The target was a CYTH domain-containing protein from Myroides, and the sequence used may represent a single domain of it. Its binding site combined helix, strand and loop surfaces, with aromatic and aliphatic side chains set among charged ones. Every structure and every effect on binding described here was computed rather than measured.

Target sequence: MVEKYLYQYVGLHLKGRKKNIIYGIIVDYNEEWVLIKRNVIEYMIDGYELINRSKIAQVFKDDHLKFKEDIFKAKYIDFTYTPFDLSEDFFTILKQINQKYGAFSLRLKHSNDWRIGRFLEKDGECVFAIEELSETGEWLDTIDELSVDEVYGIGFDCDYVQSLLLFANKKMGIR

Starting sequence of the 73-residue minibinder: MSEEQARKSYAHRFSLARRALEELKATDDPEEQALLRYALKQLVKPIGARIETGIGVSPEVLAQYEELKEVVQ

Backbone model:
């Protein structure tokens, strides 16, 4: 299902709420996750997201998405580049995201239920903790006991999160 | 990249090719067949670029790469 859309621009309808759709270019996948180069609005590519494969209800591509794909190709967007591949386990990937990008967003079950932070530690087999970054660019307390099964997506290298991280680092004098 | 990381990465990337080939064999839909052939063709470039780094490149990796290139011709 995902296999036929590798290196292609698609829509991903996520399970749960009716209008839970993400758009992007599938650049990698494994049995548990799909990595997309994210289309955040109109014809803008911004960052990546790891999508929990178990939370995908449908992958689709209609004529409108084919049109948008042609535009991304005309912009010379590289459909085959990936910042890392999904040959490692989830927690190793989170550590790589920490190292390369400093923070990420967590997409949870509800479309407006977002957290921003960085990986702190594994709390159990499928349970982990993050250090939270606020919407005003301040590091907050740890969010513990996050279940991997509750995570719909992990967004990274996007303008929003990187901007908040830049502010947080400058405020604390950390580079 | 360590030799171990490189070996895992090659195994992963060739597994994408194997999965695409299995799906290609399983479908009678010409549109799905075209999409899967495209995915296979596009896998050649990133694997080739990694081989150029020289890290983790074994005779087995080179053989798998040559097989992939023949499949997508």
């Amino acid at each position: 299902m995902v296999e036929k859309y590798l290196y292609q621009y698609v829509g991903l309808h996520l399970k749960g709420r009716k209008k839970n759709i993400i758009y992007g270019i599938i650049v990698d996948y494994n049995e548990e996750w799909v990595l997309i180069k994210r289309n955040v609005i109109e014809y803008m590519i911004d960052g990546y997201e790891l999508i929990n494969r178990s939370k995908i209800a449908q992958v689709f591509k209609d004529d409108h998405l084919k049109f948008k794909e042609d535009i991304f190709k005309a912009k010379y967007i590289d459909f085959t580049y990936t910042p890392f591949d999904l040959s490692e386990d989830f927690f190793t990937i989170l550590k790589q995201i920490n190292q390369k990008y400093g923070a990420f967003s967590l997409r949870l079950k509800h479309s407006n239920d977002w957290r921003i932070g960085r990986f702190l530690e594994k709390d159990g087999e499928c349970v982990f903790a993050i250090e939270e970054l606020s919407e005003t660019g301040e590091w907050l307390d740890t969010i513990d006991e996050l279940s991997v099964d509750e995570v719909y997506g992990i967004g990274f290298d996007c303008d929003y999160v990187q901007s908040l991280l830049l502010f947080a680092n400058k405020k604390m004098g950390i580079r | 990249m360590s030799e171990e990381q490189a070996r895992k990465s090659y195994a992963h990337r060739f597994s994408l090719a194997r999965r695409a080939l299995e799906e290609l064999k399983a479908t009678d839909d010409p549109e799905e067949q075209a999409l899967l052939r495209y995915a296979l063709k596009q896998l050649v470039k990133p694997i080739g670029a990694r081989i150029e780094t020289g890290i983790g490149v074994s005779p087995e990796v080179l053989a798998q790469y040559e097989e992939l290139k023949e499949v997508v011709q």

The binder met the site with two helices. The first ran along target Asp28 to Glu31 and the loop from Asp85 to Glu88, while the second lay mainly against target Lys4 to Gln8. Each mutant was made from, and compared with, the best design up to that point, called the parent sequence.

## Mutant 1: binder Leu35

Note on arginine in place of Leu35: predicted binding fell sharply. The leucine, in the second helix, had packed against target Lys4 and Tyr5, whereas the mutant could not be placed reliably on the target. Arginine may have been a poor substitute for a compact nonpolar group, especially beside a lysine of the same charge.

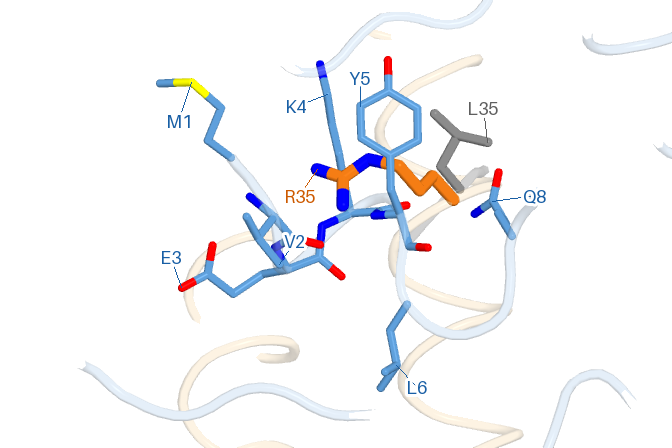
Arginine in place of Leu35 is overlaid on the parent pose near target Lys4, Tyr5 and Gln8, with the old side chain gray, the new one orange and target residues blue. Throughout, dashed lines are the polar contacts of just the one model drawn; the discussion ignores those that don't recur across predictions.

## Mutant 2: binder Leu16

The complex bearing glycine in place of Leu16 was predicted to be far looser than that of the parent sequence. This first-helix leucine had rested on target Tyr29, and without it no dependable binding mode emerged. Glycine leaves nothing to cover the aromatic ring and also tends to destabilize helices, so either effect could have contributed.

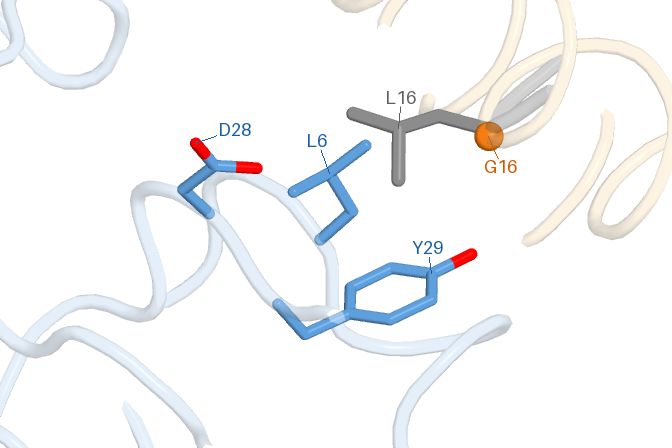
Glycine in place of Leu16 is superimposed on the parent pose beside target Leu6, Asp28 and Tyr29.

## Mutant 3: binder Arg19

By the model's reckoning, the mutant with glutamine in place of Arg19 was a much weaker binder than the parent sequence. From the first helix, the arginine had packed on target Tyr29 and formed a salt bridge with target Glu31, although it lay near the similarly charged target Arg53. The mutant's placement was uncertain, suggesting that glutamine supplied nothing to offset the lost interactions.

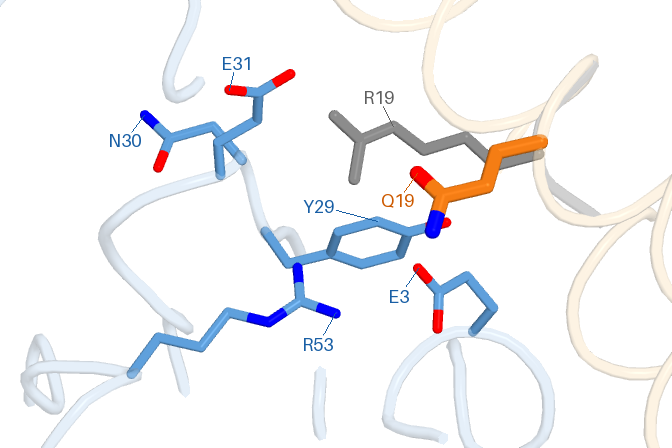
Glutamine in place of Arg19 is overlaid on the parent pose near target Tyr29, Glu31 and Arg53.

## Mutant 4: binder Ser9

Note on lysine in place of Ser9: computed binding dropped steeply. The serine, in the first helix, had hydrogen-bonded to target Asp85. Lysine could in principle pair with that aspartate, yet no convincing complex formed, perhaps because its long chain did not fit where a small hydroxyl had reached.

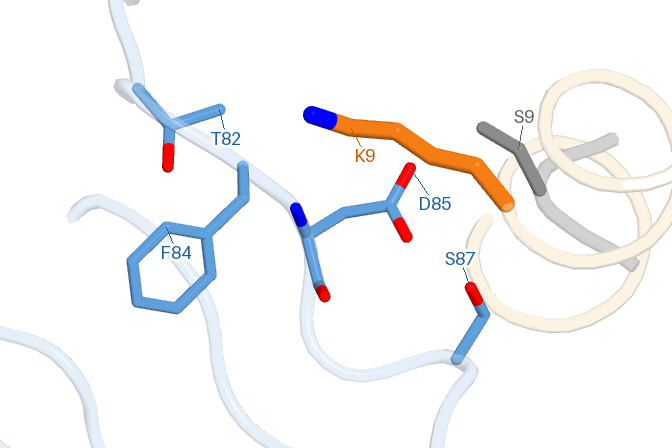
Lysine in place of Ser9 is laid onto the parent pose beside target Thr82, Phe84, Asp85 and Ser87.

## Mutant 5: binder Leu35

With phenylalanine in place of Leu35, the modelled complex was much looser than that of the parent sequence. Leucine's packing on target Lys4 and Tyr5 gave way to an unresolved binding mode. Since an aromatic ring fared as poorly as arginine, the position probably depended on size and shape as well as nonpolar character.

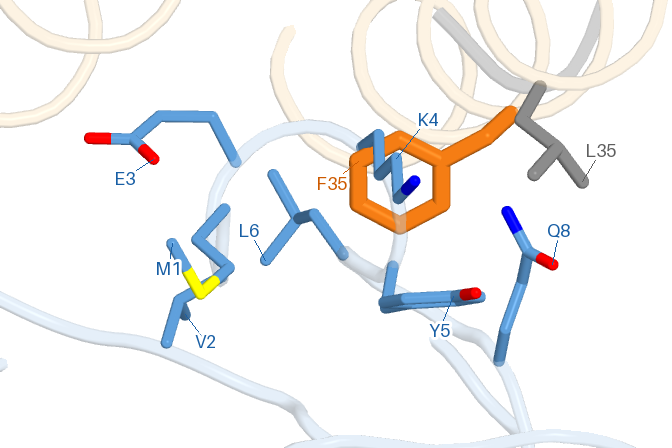
Phenylalanine in place of Leu35 is superimposed on the parent pose near target Lys4, Tyr5 and Gln8.

## Mutant 6: binder Arg19

By the model's reckoning, asparagine in place of Arg19 gave a stronger binder than the parent sequence. Asparagine hydrogen-bonded to target Tyr29 and packed against target Glu3, giving up the salt bridge to target Glu31 and the proximity to target Arg53. Elsewhere, binder Leu35 gained contact with target Gln8, and binder Tyr38 lost its packing on target Tyr7.

Glutamine had also removed the positive charge, so relief of repulsion could not alone explain the gain. More likely, the shorter side chain held its amide at the right distance from Tyr29. This mutant became the parent sequence.

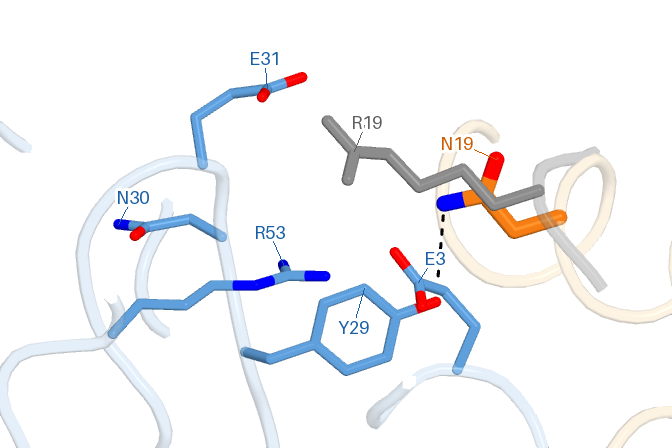
Asparagine in place of Arg19 is shown with target Glu3, Tyr29, Glu31 and Arg53.

## Mutant 7: binder Leu35

Note on arginine in place of Leu35, now alongside Asn19: predicted binding again fell sharply. The leucine had been packing on target Gln8 in this parent, and the mutant had no trustworthy docked position. A long, charged side chain apparently suited neither arrangement of the interface.

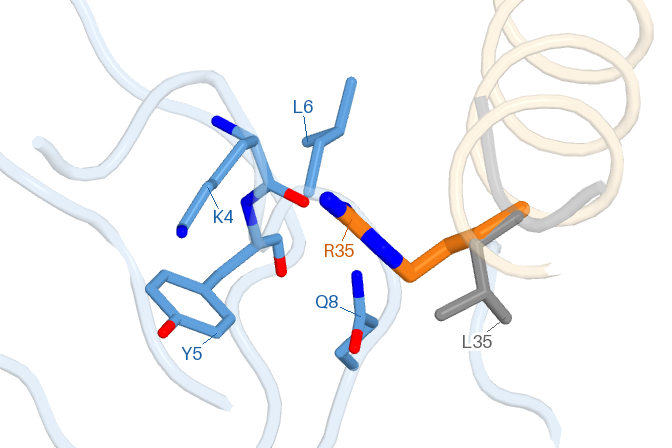
Arginine in place of Leu35 is overlaid on the parent pose beside target Lys4, Tyr5, Leu6 and Gln8.

## Mutant 8: binder Leu43

The complex bearing isoleucine in place of Leu43 was predicted to be tighter than that of the parent sequence. Both side chains packed from the second helix against target Leu6 and Tyr7, and binder Glu23 gained contact with target Lys4. Branching closer to the backbone may have fitted this hydrophobic patch better, although the unchanged partners left the cause unclear. The mutation was carried forward with Asn19 in the new parent sequence.

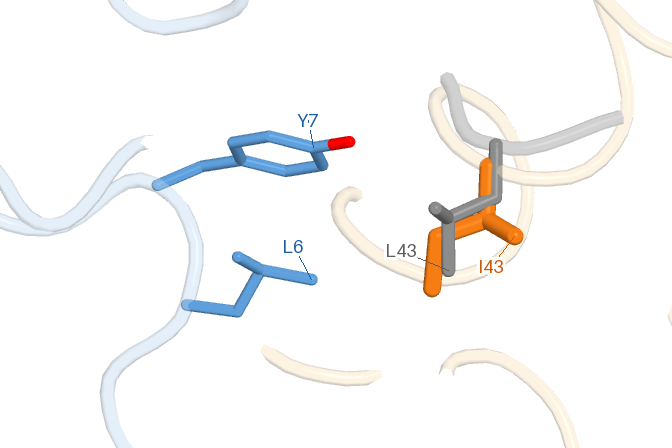
Isoleucine in place of Leu43 is shown against target Leu6 and Tyr7.

## Mutant 9: binder Ala39

By the model's reckoning, tryptophan in place of Ala39 made a far weaker binder than the parent sequence. The second-helix alanine had packed on target Tyr7. Tryptophan reached both Tyr7 and Gln8, and binder Arg13 formed a salt bridge with target Asp85. However, binder Glu23 lost contact with target Glu3, and binder Glu32 no longer packed on target Lys4. The bulky indole may have pushed the binder out of a close fit, at a cost exceeding the value of its new contacts.

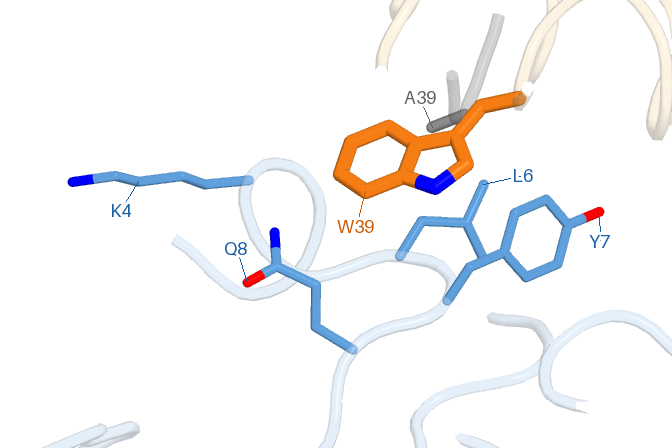
Tryptophan in place of Ala39 is shown with target Lys4, Leu6, Tyr7 and Gln8.

## Mutant 10: binder Glu32

Note on tryptophan in place of Glu32: computed binding declined greatly. This second-helix glutamate had both packed against target Lys4 and formed a salt bridge with it. The mutant did not settle into a credible complex, plausibly because a large neutral ring could not replace the charge pairing.

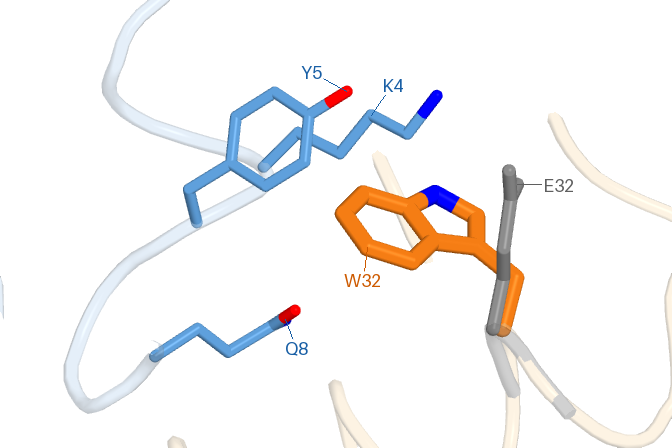
Tryptophan in place of Glu32 is laid onto the parent pose near target Lys4, Tyr5 and Gln8.

## Mutant 11: binder Glu4

The complex bearing aspartate in place of Glu4 was predicted to be about as tight as that of the parent sequence. Neither residue, early in the first helix, made a persistent contact with the target, so shortening the side chain while keeping its charge presumably mattered little. The parent sequence was retained.

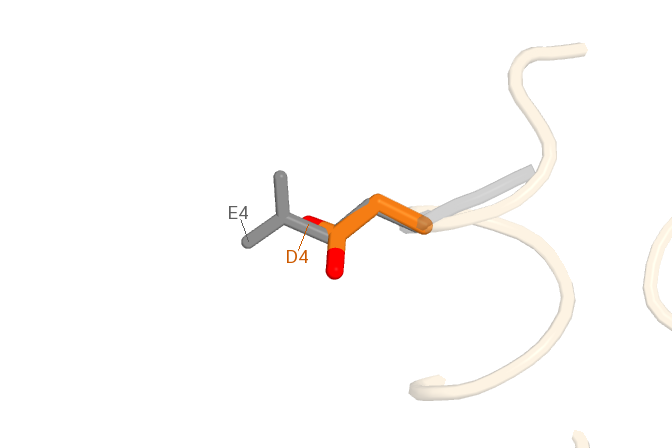
Aspartate in place of Glu4 is shown with no target residue close enough to be drawn.

## Mutant 12: binder Glu23

By the model's reckoning, aspartate in place of Glu23 gave a weaker binder than the parent sequence. The first-helix glutamate had packed on target Glu3 and Lys4, despite sharing the charge of Glu3. Aspartate only grazed these residues, and binder Glu32 also lost its packing on Lys4. The shorter acid seemed to lack the necessary reach.

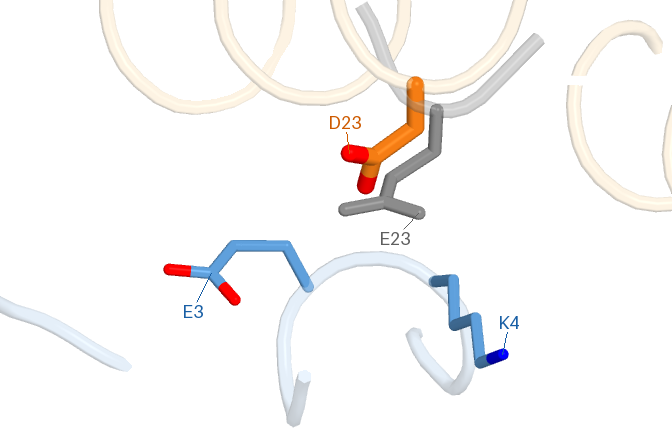
Aspartate in place of Glu23 is shown beside target Glu3 and Lys4.

## Mutant 13: binder His12

Note on lysine in place of His12: predicted binding was greatly reduced. From the first helix, the histidine had hydrogen-bonded to target Asp28 and packed against Asp28, Asn30, Leu86 and Ser87. With lysine, the binder's position became uncertain. A flexible chain probably could not reproduce the ring's combination of flat packing and directed hydrogen bonding, even with an acidic partner nearby.

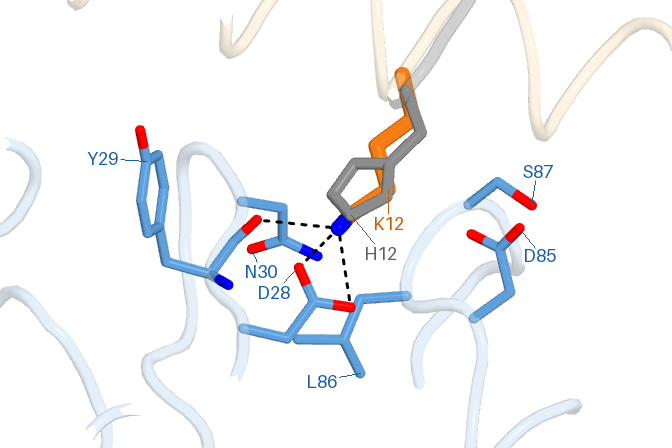
Lysine in place of His12 is shown with target Asp28, Asn30, Leu86 and Ser87.

## Mutant 14: binder Arg13

With glutamate in place of Arg13, the modelled complex was far looser than that of the parent sequence, and no reliable binding mode was found. In the parent, this first-helix arginine had only brushed target Tyr7, too slight a contact to explain the loss. It had paired with target Asp85 in the starting design, however, so charge reversal may have introduced repulsion there.

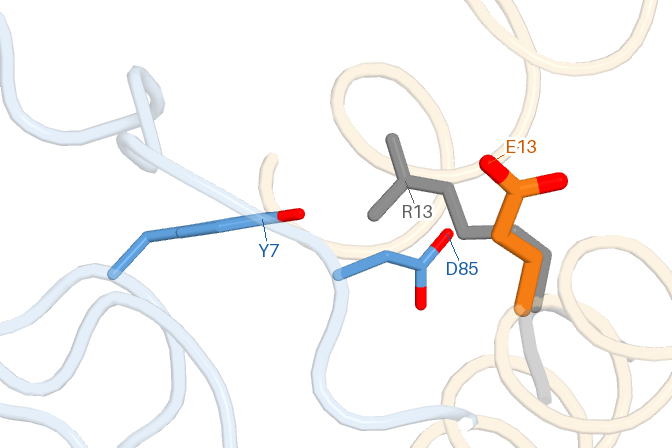
Glutamate in place of Arg13 is superimposed on the parent pose near target Tyr7 and Asp85.

## Mutant 15: binder Glu23

By the model's reckoning, lysine in place of Glu23 produced a much weaker binder than the parent sequence. The glutamate had packed on target Glu3 and Lys4, whereas the mutant could not be docked with any certainty. Reversing the charge might have favored Glu3 but would have opposed Lys4. Together with the aspartate result, this suggested that both length and charge mattered.

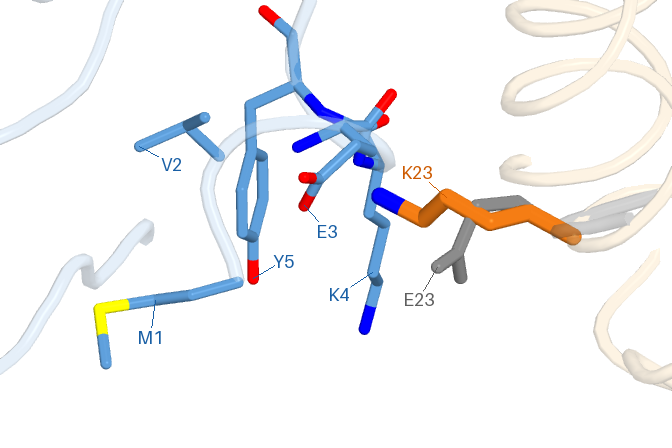
Lysine in place of Glu23 is overlaid on the parent pose near target Glu3 and Lys4.

## Final design and preferences of the target

The best design overall was mutant 8, with asparagine in place of Arg19 and isoleucine in place of Leu43. It was predicted to bind far better than the starting design, and its interface was modelled with confidence.

Final sequence: MSEEQARKSYAHRFSLARNALEELKATDDPEEQALLRYALKQIVKPIGARIETGIGVSPEVLAQYEELKEVVQ

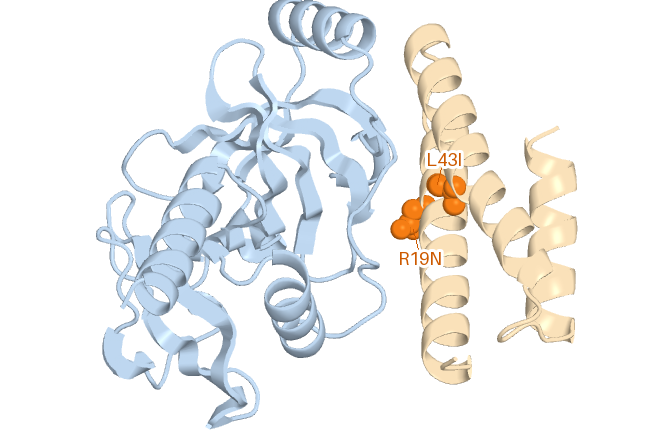
The whole final complex is shown with the target pale blue, the binder pale orange and the side chains that differ from the start as orange spheres.

On the binder's first helix, the predictions favored a small hydrogen-bonding residue at position 9 for target Asp85, and histidine at 12 between target Asp28 and Leu86. Target Tyr29 was best served by leucine at 16 and a short amide at 19. Glutamate was preferred at 23, beside target Glu3 and Lys4, and arginine over glutamate at 13.

On the second helix, they favored an acid at 32 for target Lys4, leucine at 35 against target Gln8, a small residue at 39 against target Tyr7, and isoleucine at 43 on target Leu6 and Tyr7. The final model also included salt bridges from binder Lys8 to target Glu88 and from binder Glu31 to target Lys66, with packing by binder Leu36 and Gln42, but these positions were not varied.

The predictions argued against bulky side chains at binder positions 32, 35 and 39, glycine at 16, glutamine at 19, and lysine at 9, 12 or 23, even though each lysine had a target acid nearby. They favored side chains whose length and shape matched the local surface.